The binder, a nanobody, covers a surface formed by parts of two helices, neighbouring strands and their connecting loops, where nonpolar side chains lie among glutamates. This surface belongs to a TrmB N-terminal domain-containing transcription regulator from unclassified Candidatus Bathyarchaeota. All structures and binding effects described here are computed predictions, not measurements.

Target sequence: MLYVKRGSGFCMPLSKFEALVLMALAREGPLTITGIRRHTGISPSAVYTAVRGLRVKGLVVEEQEKEFPFRRFITATEKGLKVAGLLRDVEKLLQGG

Starting nanobody sequence: QVQLQESGGGSVQAGGSLRLSCVASGSNIYLYRMDWYRQAPGKQRELVAGILGRTLTKYGDFVKGRFTISRDNAKNTVYLQMDSLKPEDTAVYYCAAVKNRFNKENPDYWGHGTQVTVSS

Numbering is sequential along each chain and follows no antibody scheme. Each mutant is made from, and compared with, the parent sequence, meaning the best design up to that point. Changes are always in the binder.

## Mutant 1: Y30R and F102L

Y30, in CDR1, hydrogen-bonds to the backbone of target L25 and A76 and lies against G29, P30, T75, A76 and L81. F102, in CDR3, contacts target P30, E63, E65 and F73. Together, Y30R and F102L lower the predicted affinity. The mutant cannot be placed reliably on the target, and the loss of either ring could be responsible.

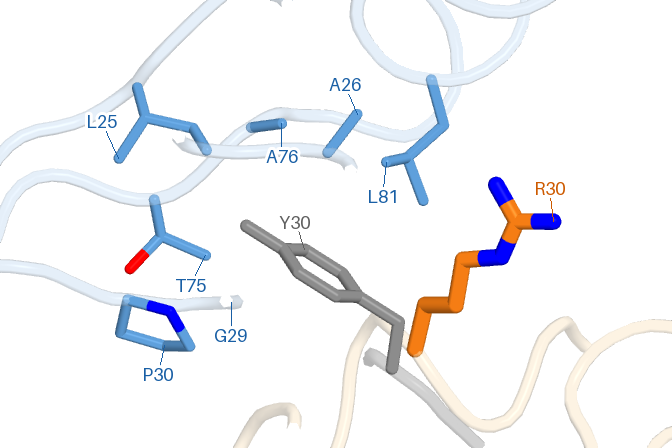
Y30R near target L25, A76 and L81, with the old side chain gray, the new one orange and target residues blue. The close-ups each come from a single predicted structure, whose polar contacts are dashed; the text counts only contacts that most of the models share.

## Mutant 2: L31I

L31, in CDR1, only grazes target E78 and L81. Following L31I, the complex shows essentially unchanged predicted binding. Isoleucine grazes the same residues, probably because moving the branch point adds no reach. The change is not kept.

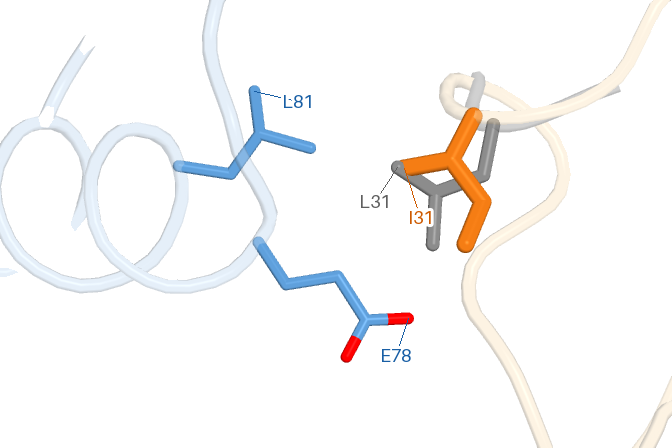
L31I beside target E78 and L81.

## Mutant 3: N103D

N103, in CDR3, rests against K66 in a target loop. Once N103D is made, the binder is expected to grip the target more loosely, and no dependable binding geometry emerges. Aspartate might seem a good partner for lysine, but K66 is flanked by E65 and E67, which may repel it.

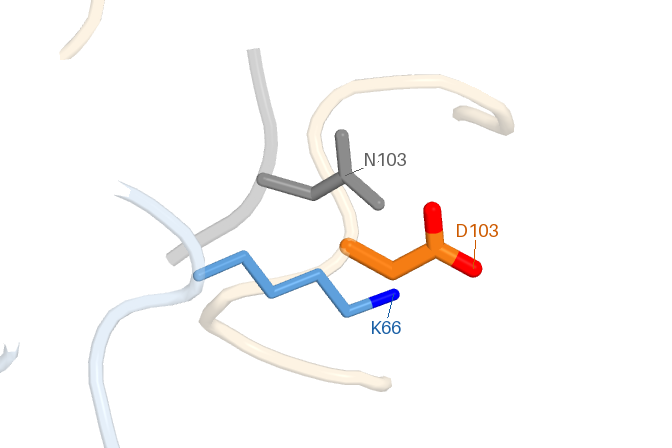
N103D beside target K66.

## Mutant 4: N103I

The same asparagine, lying against target K66, now becomes isoleucine. With N103I applied, predicted binding is maintained. I103 also contacts K66, suggesting that an uncharged side chain can lie along the lysine without being polar. The parent sequence retains N103.

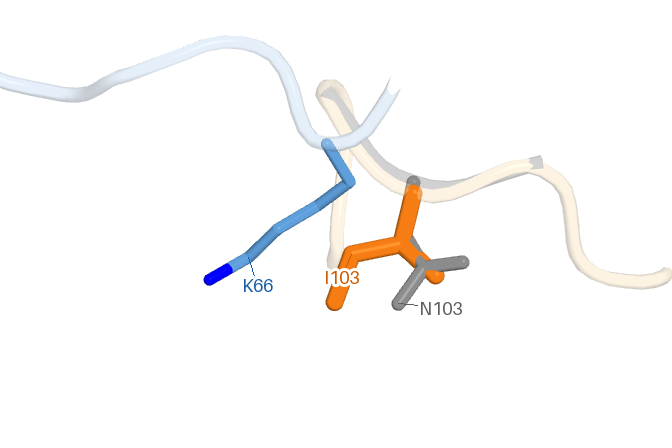
N103I beside target K66.

## Mutant 5: L56M and K104R

L56, in CDR2, contacts target F73, while K104, in CDR3, forms a salt bridge with target E67. The L56M/K104R variant is predicted to be a stronger binder than the parent sequence, and both changes are carried forward.

M56 stays against F73, but R104 only brushes E67 and the salt bridge is gone. Binder Y30 trades side-chain contact with target P30 and T75 for L25 and A26, and binder R101 gains a hydrogen bond to T75. Flexible methionine may suit the aromatic ring and let the interface settle, although neither change can be credited alone.

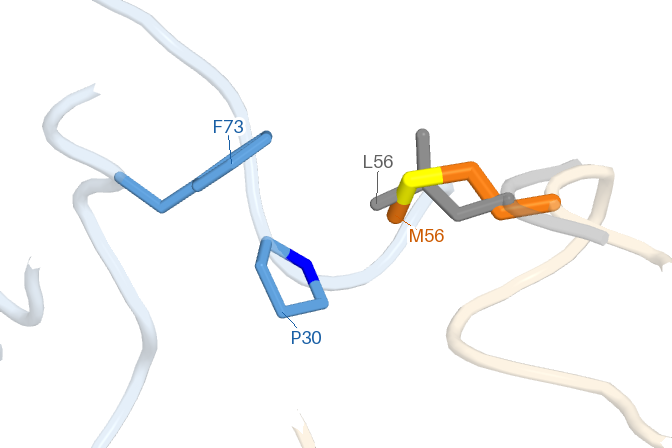
L56M near target P30 and F73.

## Mutant 6: L31S and F102Y

L31 now lightly touches target A76 and E78, and F102 lies against target P30, E63, E65 and F73. With L31S and F102Y, the binder may well bind much less avidly, according to the prediction. Its placement becomes uncertain. The added hydroxyl at 102 may be hard to accommodate, or serine may remove useful nonpolar surface at 31.

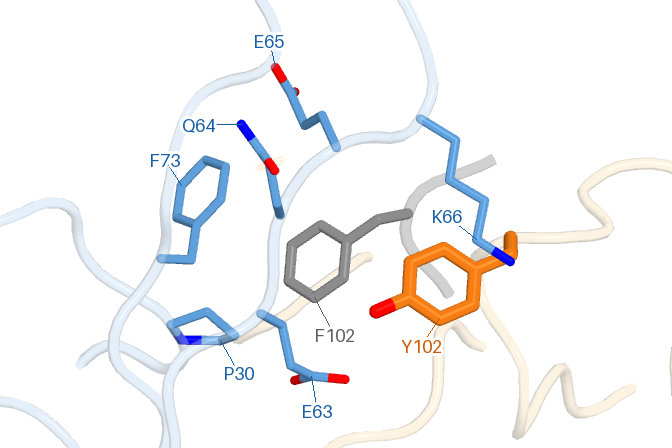
F102Y, laid onto the earlier design's pose, near target P30, E63, E65 and F73.

## Mutant 7: R54H

R54, in CDR2, lies against target E28, forming a salt bridge and a backbone-to-backbone hydrogen bond. R54H sharply lowers the predicted affinity and leaves no trustworthy model of the complex. Histidine could in principle keep the backbone bond, but it is shorter and mostly neutral, so the missing charge pair is the likely cause.

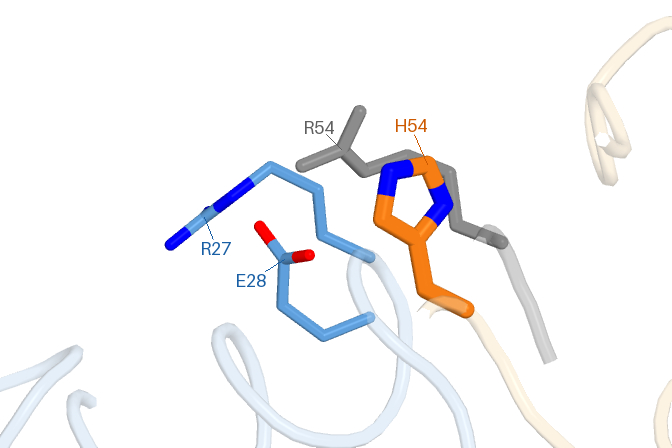
R54H beside target R27 and E28.

## Mutant 8: Y30V

Y30 hydrogen-bonds to the backbone of target L25 and A76, and also contacts A26, G29 and L81. Following Y30V, the complex shows impaired predicted binding. V30 touches only L81, which binder L31 now contacts as well. Valine appears too short to fill the site and has no hydroxyl for the backbone bonds.

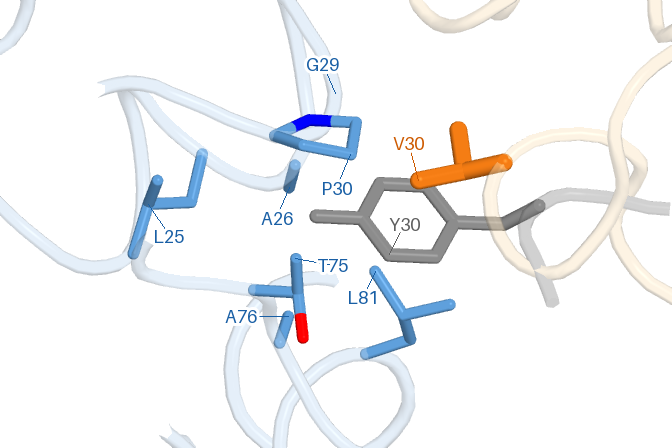
Y30V near target L25, A26, G29, A76 and L81.

## Mutant 9: N28S

Binder N28, in CDR1, leans on L81 in a target helix. Once N28S is made, the binder is expected to grip about as tightly as the parent sequence does. Serine scarcely reaches L81, while binder Y30 gains a hydrogen bond to target T75. The lost contact may be minor or may be offset by that bond. The change is not retained.

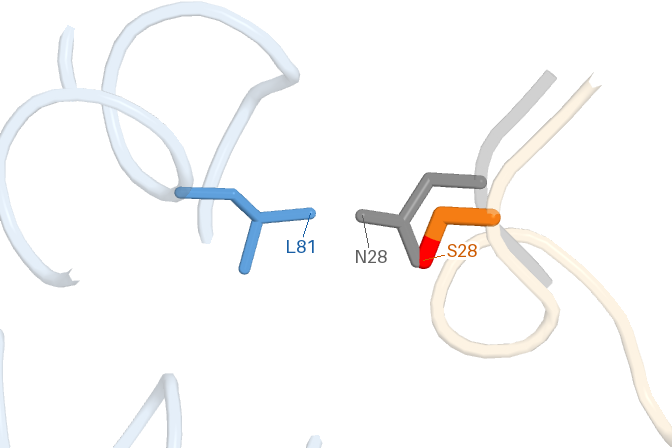
N28S beside target L81.

## Mutant 10: L52I

L52, in CDR2, makes only marginal contact with target P30. With L52I applied, predicted binding is enhanced, and this mutant becomes the parent sequence. I52 sits properly against P30, and binder N103 gains a hydrogen bond to the backbone of target K66. Branching closer to the main chain probably puts nonpolar surface where the proline ring can meet it.

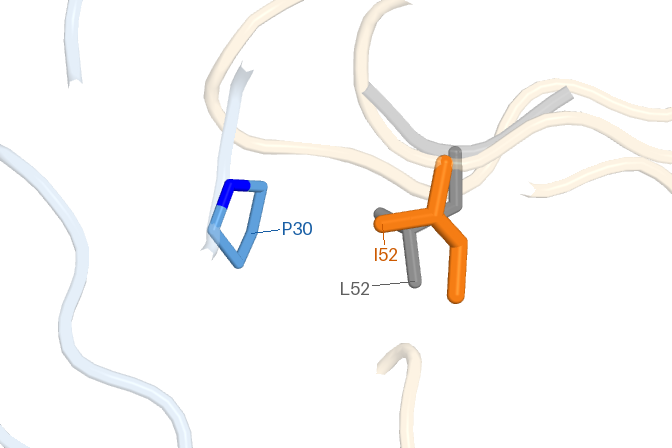
L52I beside target P30.

## Mutant 11: F102M

F102 contacts target P30 and F73 together with E63 and E65. The F102M variant is predicted to be a far weaker binder than the parent sequence, with no well-defined position on the target. Methionine is also nonpolar, so this site seems to need the flat, rigid shape of the phenyl ring.

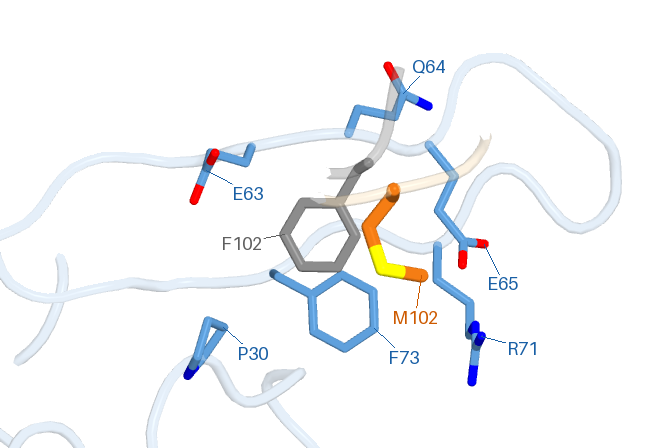
F102M, laid onto the earlier design's pose, near target P30, E63, E65 and F73.

## Mutant 12: F102S and N103Y

F102 occupies its site by target P30 and F73, and N103 lies against target K66 and bonds to its backbone. With F102S and N103Y, the modelled binder may well bind far less avidly. It cannot be positioned with confidence. Serine presumably leaves the ring's site empty, which could explain the result and leaves the effect of Y103 unknown.

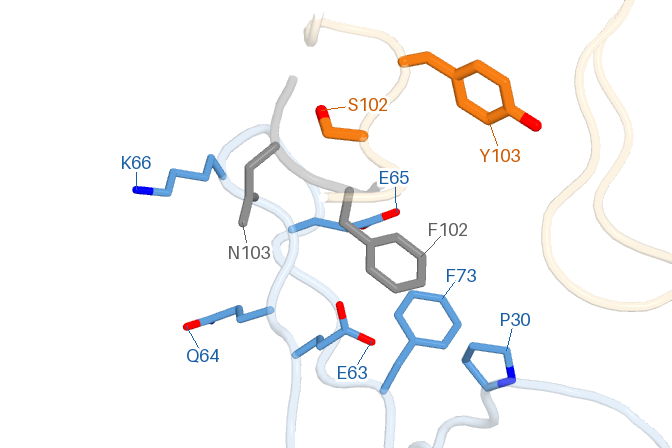
F102S and N103Y, laid onto the earlier design's pose, near target P30, E65, K66 and F73.

## Mutant 13: I52N and F102W

Both I52 and F102 touch target P30, and F102 also meets E63, E65 and F73. Together, I52N and F102W greatly lower the predicted affinity, and the binding geometry is unresolved. Asparagine puts a polar group by the proline, while tryptophan may be too large for its site. Either could account for the loss.

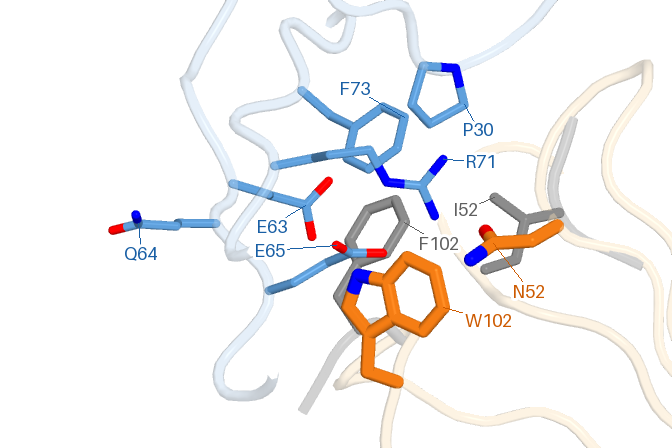
F102W and I52N, laid onto the earlier design's pose, near target P30, E63, E65 and F73.

## Mutant 14: R101Y and F102M

R101, in CDR3, touches target P30, forms a salt bridge with E63 and hydrogen-bonds to T75; F102 shares the P30 and E63 contacts. Following R101Y and F102M, the complex shows severely impaired predicted binding and no reliable arrangement. Tyrosine cannot form the salt bridge, but F102M alone is already very damaging, so the cost of R101Y cannot be separated.

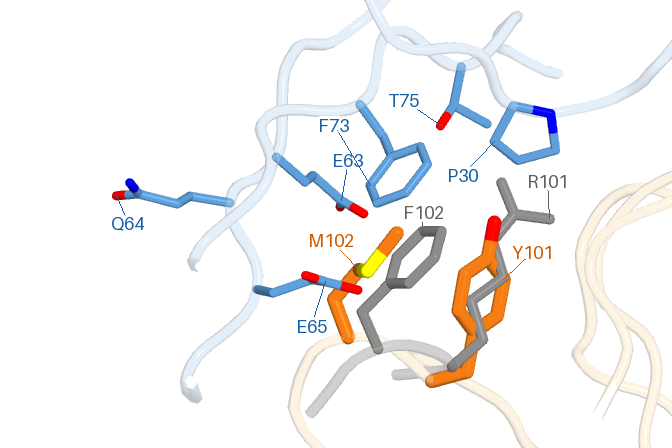
F102M and R101Y near target P30, E63, F73 and T75.

## Mutant 15: N28I and L31W

In CDR1, N28 contacts target L81 and L31 contacts target E78. Once N28I and L31W are made, the binder is expected to grip far more loosely than the parent sequence does.

W31 spreads across target A76, T77, E78 and L81, but I28 makes no consistent contact and binder N103 loses its bond to the K66 backbone. The contacts do not readily explain so large a loss. The bulky indole may displace the binder, or isoleucine may disturb CDR1.

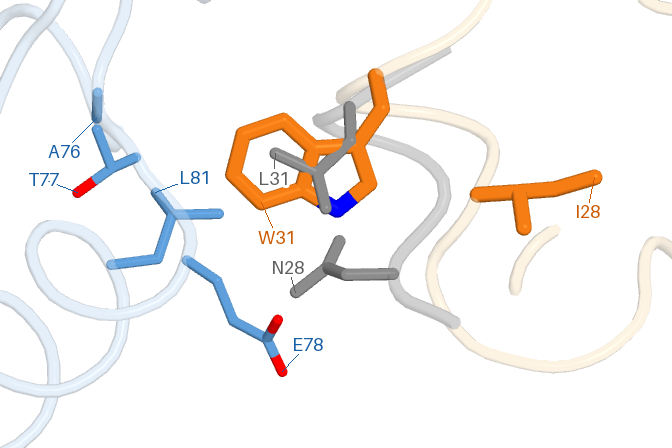
L31W and N28I near target A76, T77, E78 and L81.

## Mutant 16: Y30M and F102Q

Y30 hydrogen-bonds to target T75 and the backbone of L25 and A76, while F102 lies against target P30, E63, E65 and F73. With Y30M and F102Q applied, predicted binding is strongly reduced, and no convincing complex is obtained. Both rings give way to flexible chains, and each loss plausibly contributes.

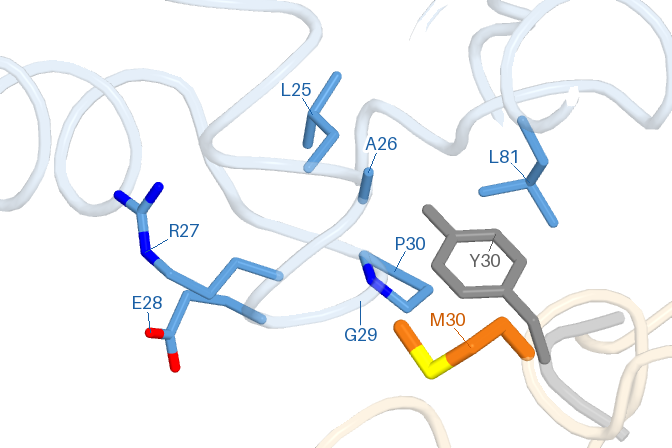
Y30M near target L25, A26, G29, P30 and L81.

## Mutant 17: L31F

L31 contacts E78 in a target helix. The L31F variant is predicted to be a stronger binder than the parent sequence, and it is carried forward. F31 keeps E78 and adds T77 and L81. The phenyl ring probably covers surface that leucine and isoleucine reach poorly, while being less bulky than tryptophan.

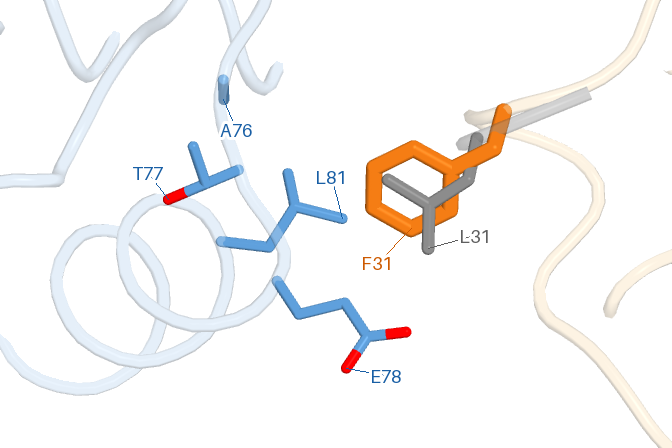
L31F near target A76, T77, E78 and L81.

## Mutant 18: Y30R

Y30 bonds to the backbone of target L25 and A76 and also contacts A26, G29, T75 and L81. With Y30R alone, the binder may well bind much less avidly, as modelled. Its position on the target is no longer clear. Arginine can donate hydrogen bonds, but it probably fails to reproduce the ring's fit and brings a charge into a largely nonpolar site.

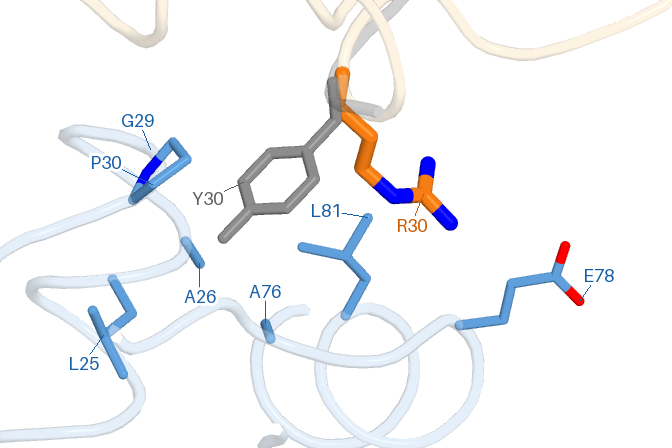
Y30R, laid onto the earlier design's pose, near target L25, A26, A76 and L81.

## Mutant 19: R101E

R101 pairs with target E63, hydrogen-bonds to T75 and touches P30. R101E markedly lowers the predicted affinity. E101 retains only a glancing contact with P30, and both polar interactions are lost. Reversing the charge probably turns attraction to E63 into repulsion.

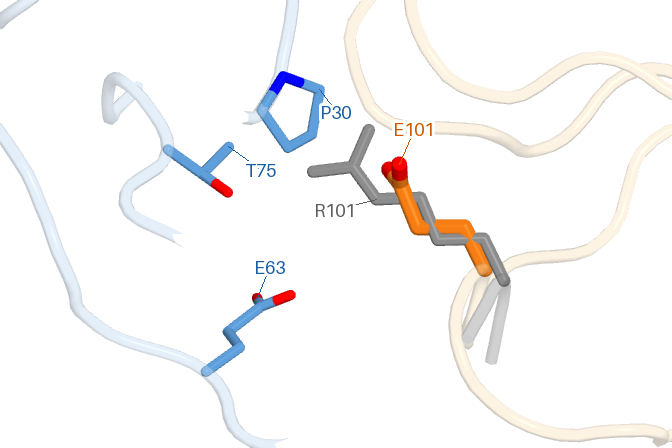
R101E near target P30, E63 and T75.

## The best design and what the target favors

The best design is mutant 17, which carries L31F, L52I, L56M and K104R. It is predicted to bind far better than the starting nanobody, and its interface is modelled with confidence.

Final sequence: QVQLQESGGGSVQAGGSLRLSCVASGSNIYFYRMDWYRQAPGKQRELVAGIIGRTMTKYGDFVKGRFTISRDNAKNTVYLQMDSLKPEDTAVYYCAAVKNRFNRENPDYWGHGTQVTVSS

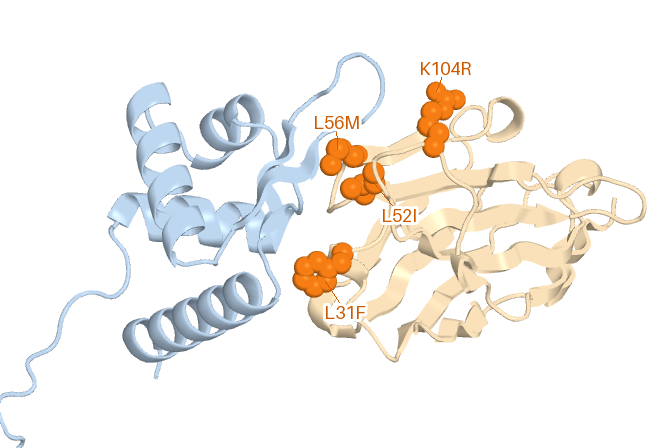
The whole final complex, with the target pale blue, the binder pale orange and side chains that differ from the start as orange spheres.

The predictions favor a binder anchored by aromatic rings and paired charges. Position 30 calls for tyrosine, which combines nonpolar contact with hydrogen bonds to the backbone of target L25 and A76. Position 102 calls for phenylalanine against target P30, E63, E65 and F73; every mutant replacing it fares worse, although only methionine is tested alone. Arginines at 54 and 101 complement target E28 and E63, respectively.

Around these anchors, the predictions favor closely fitting nonpolar side chains: phenylalanine at 31 against target T77, E78 and L81, and isoleucine at 52 against target P30. Methionine at 56 meets target P30 and F73, but its benefit is seen only together with K104R. Positions 28 and 103 tolerate serine and isoleucine, respectively, and the salt bridge from position 104 appears dispensable.

The predictions argue against replacing either anchoring ring, removing the positive charge at 54 or 101, and placing acidic side chains at 101 or 103, near the target's glutamates.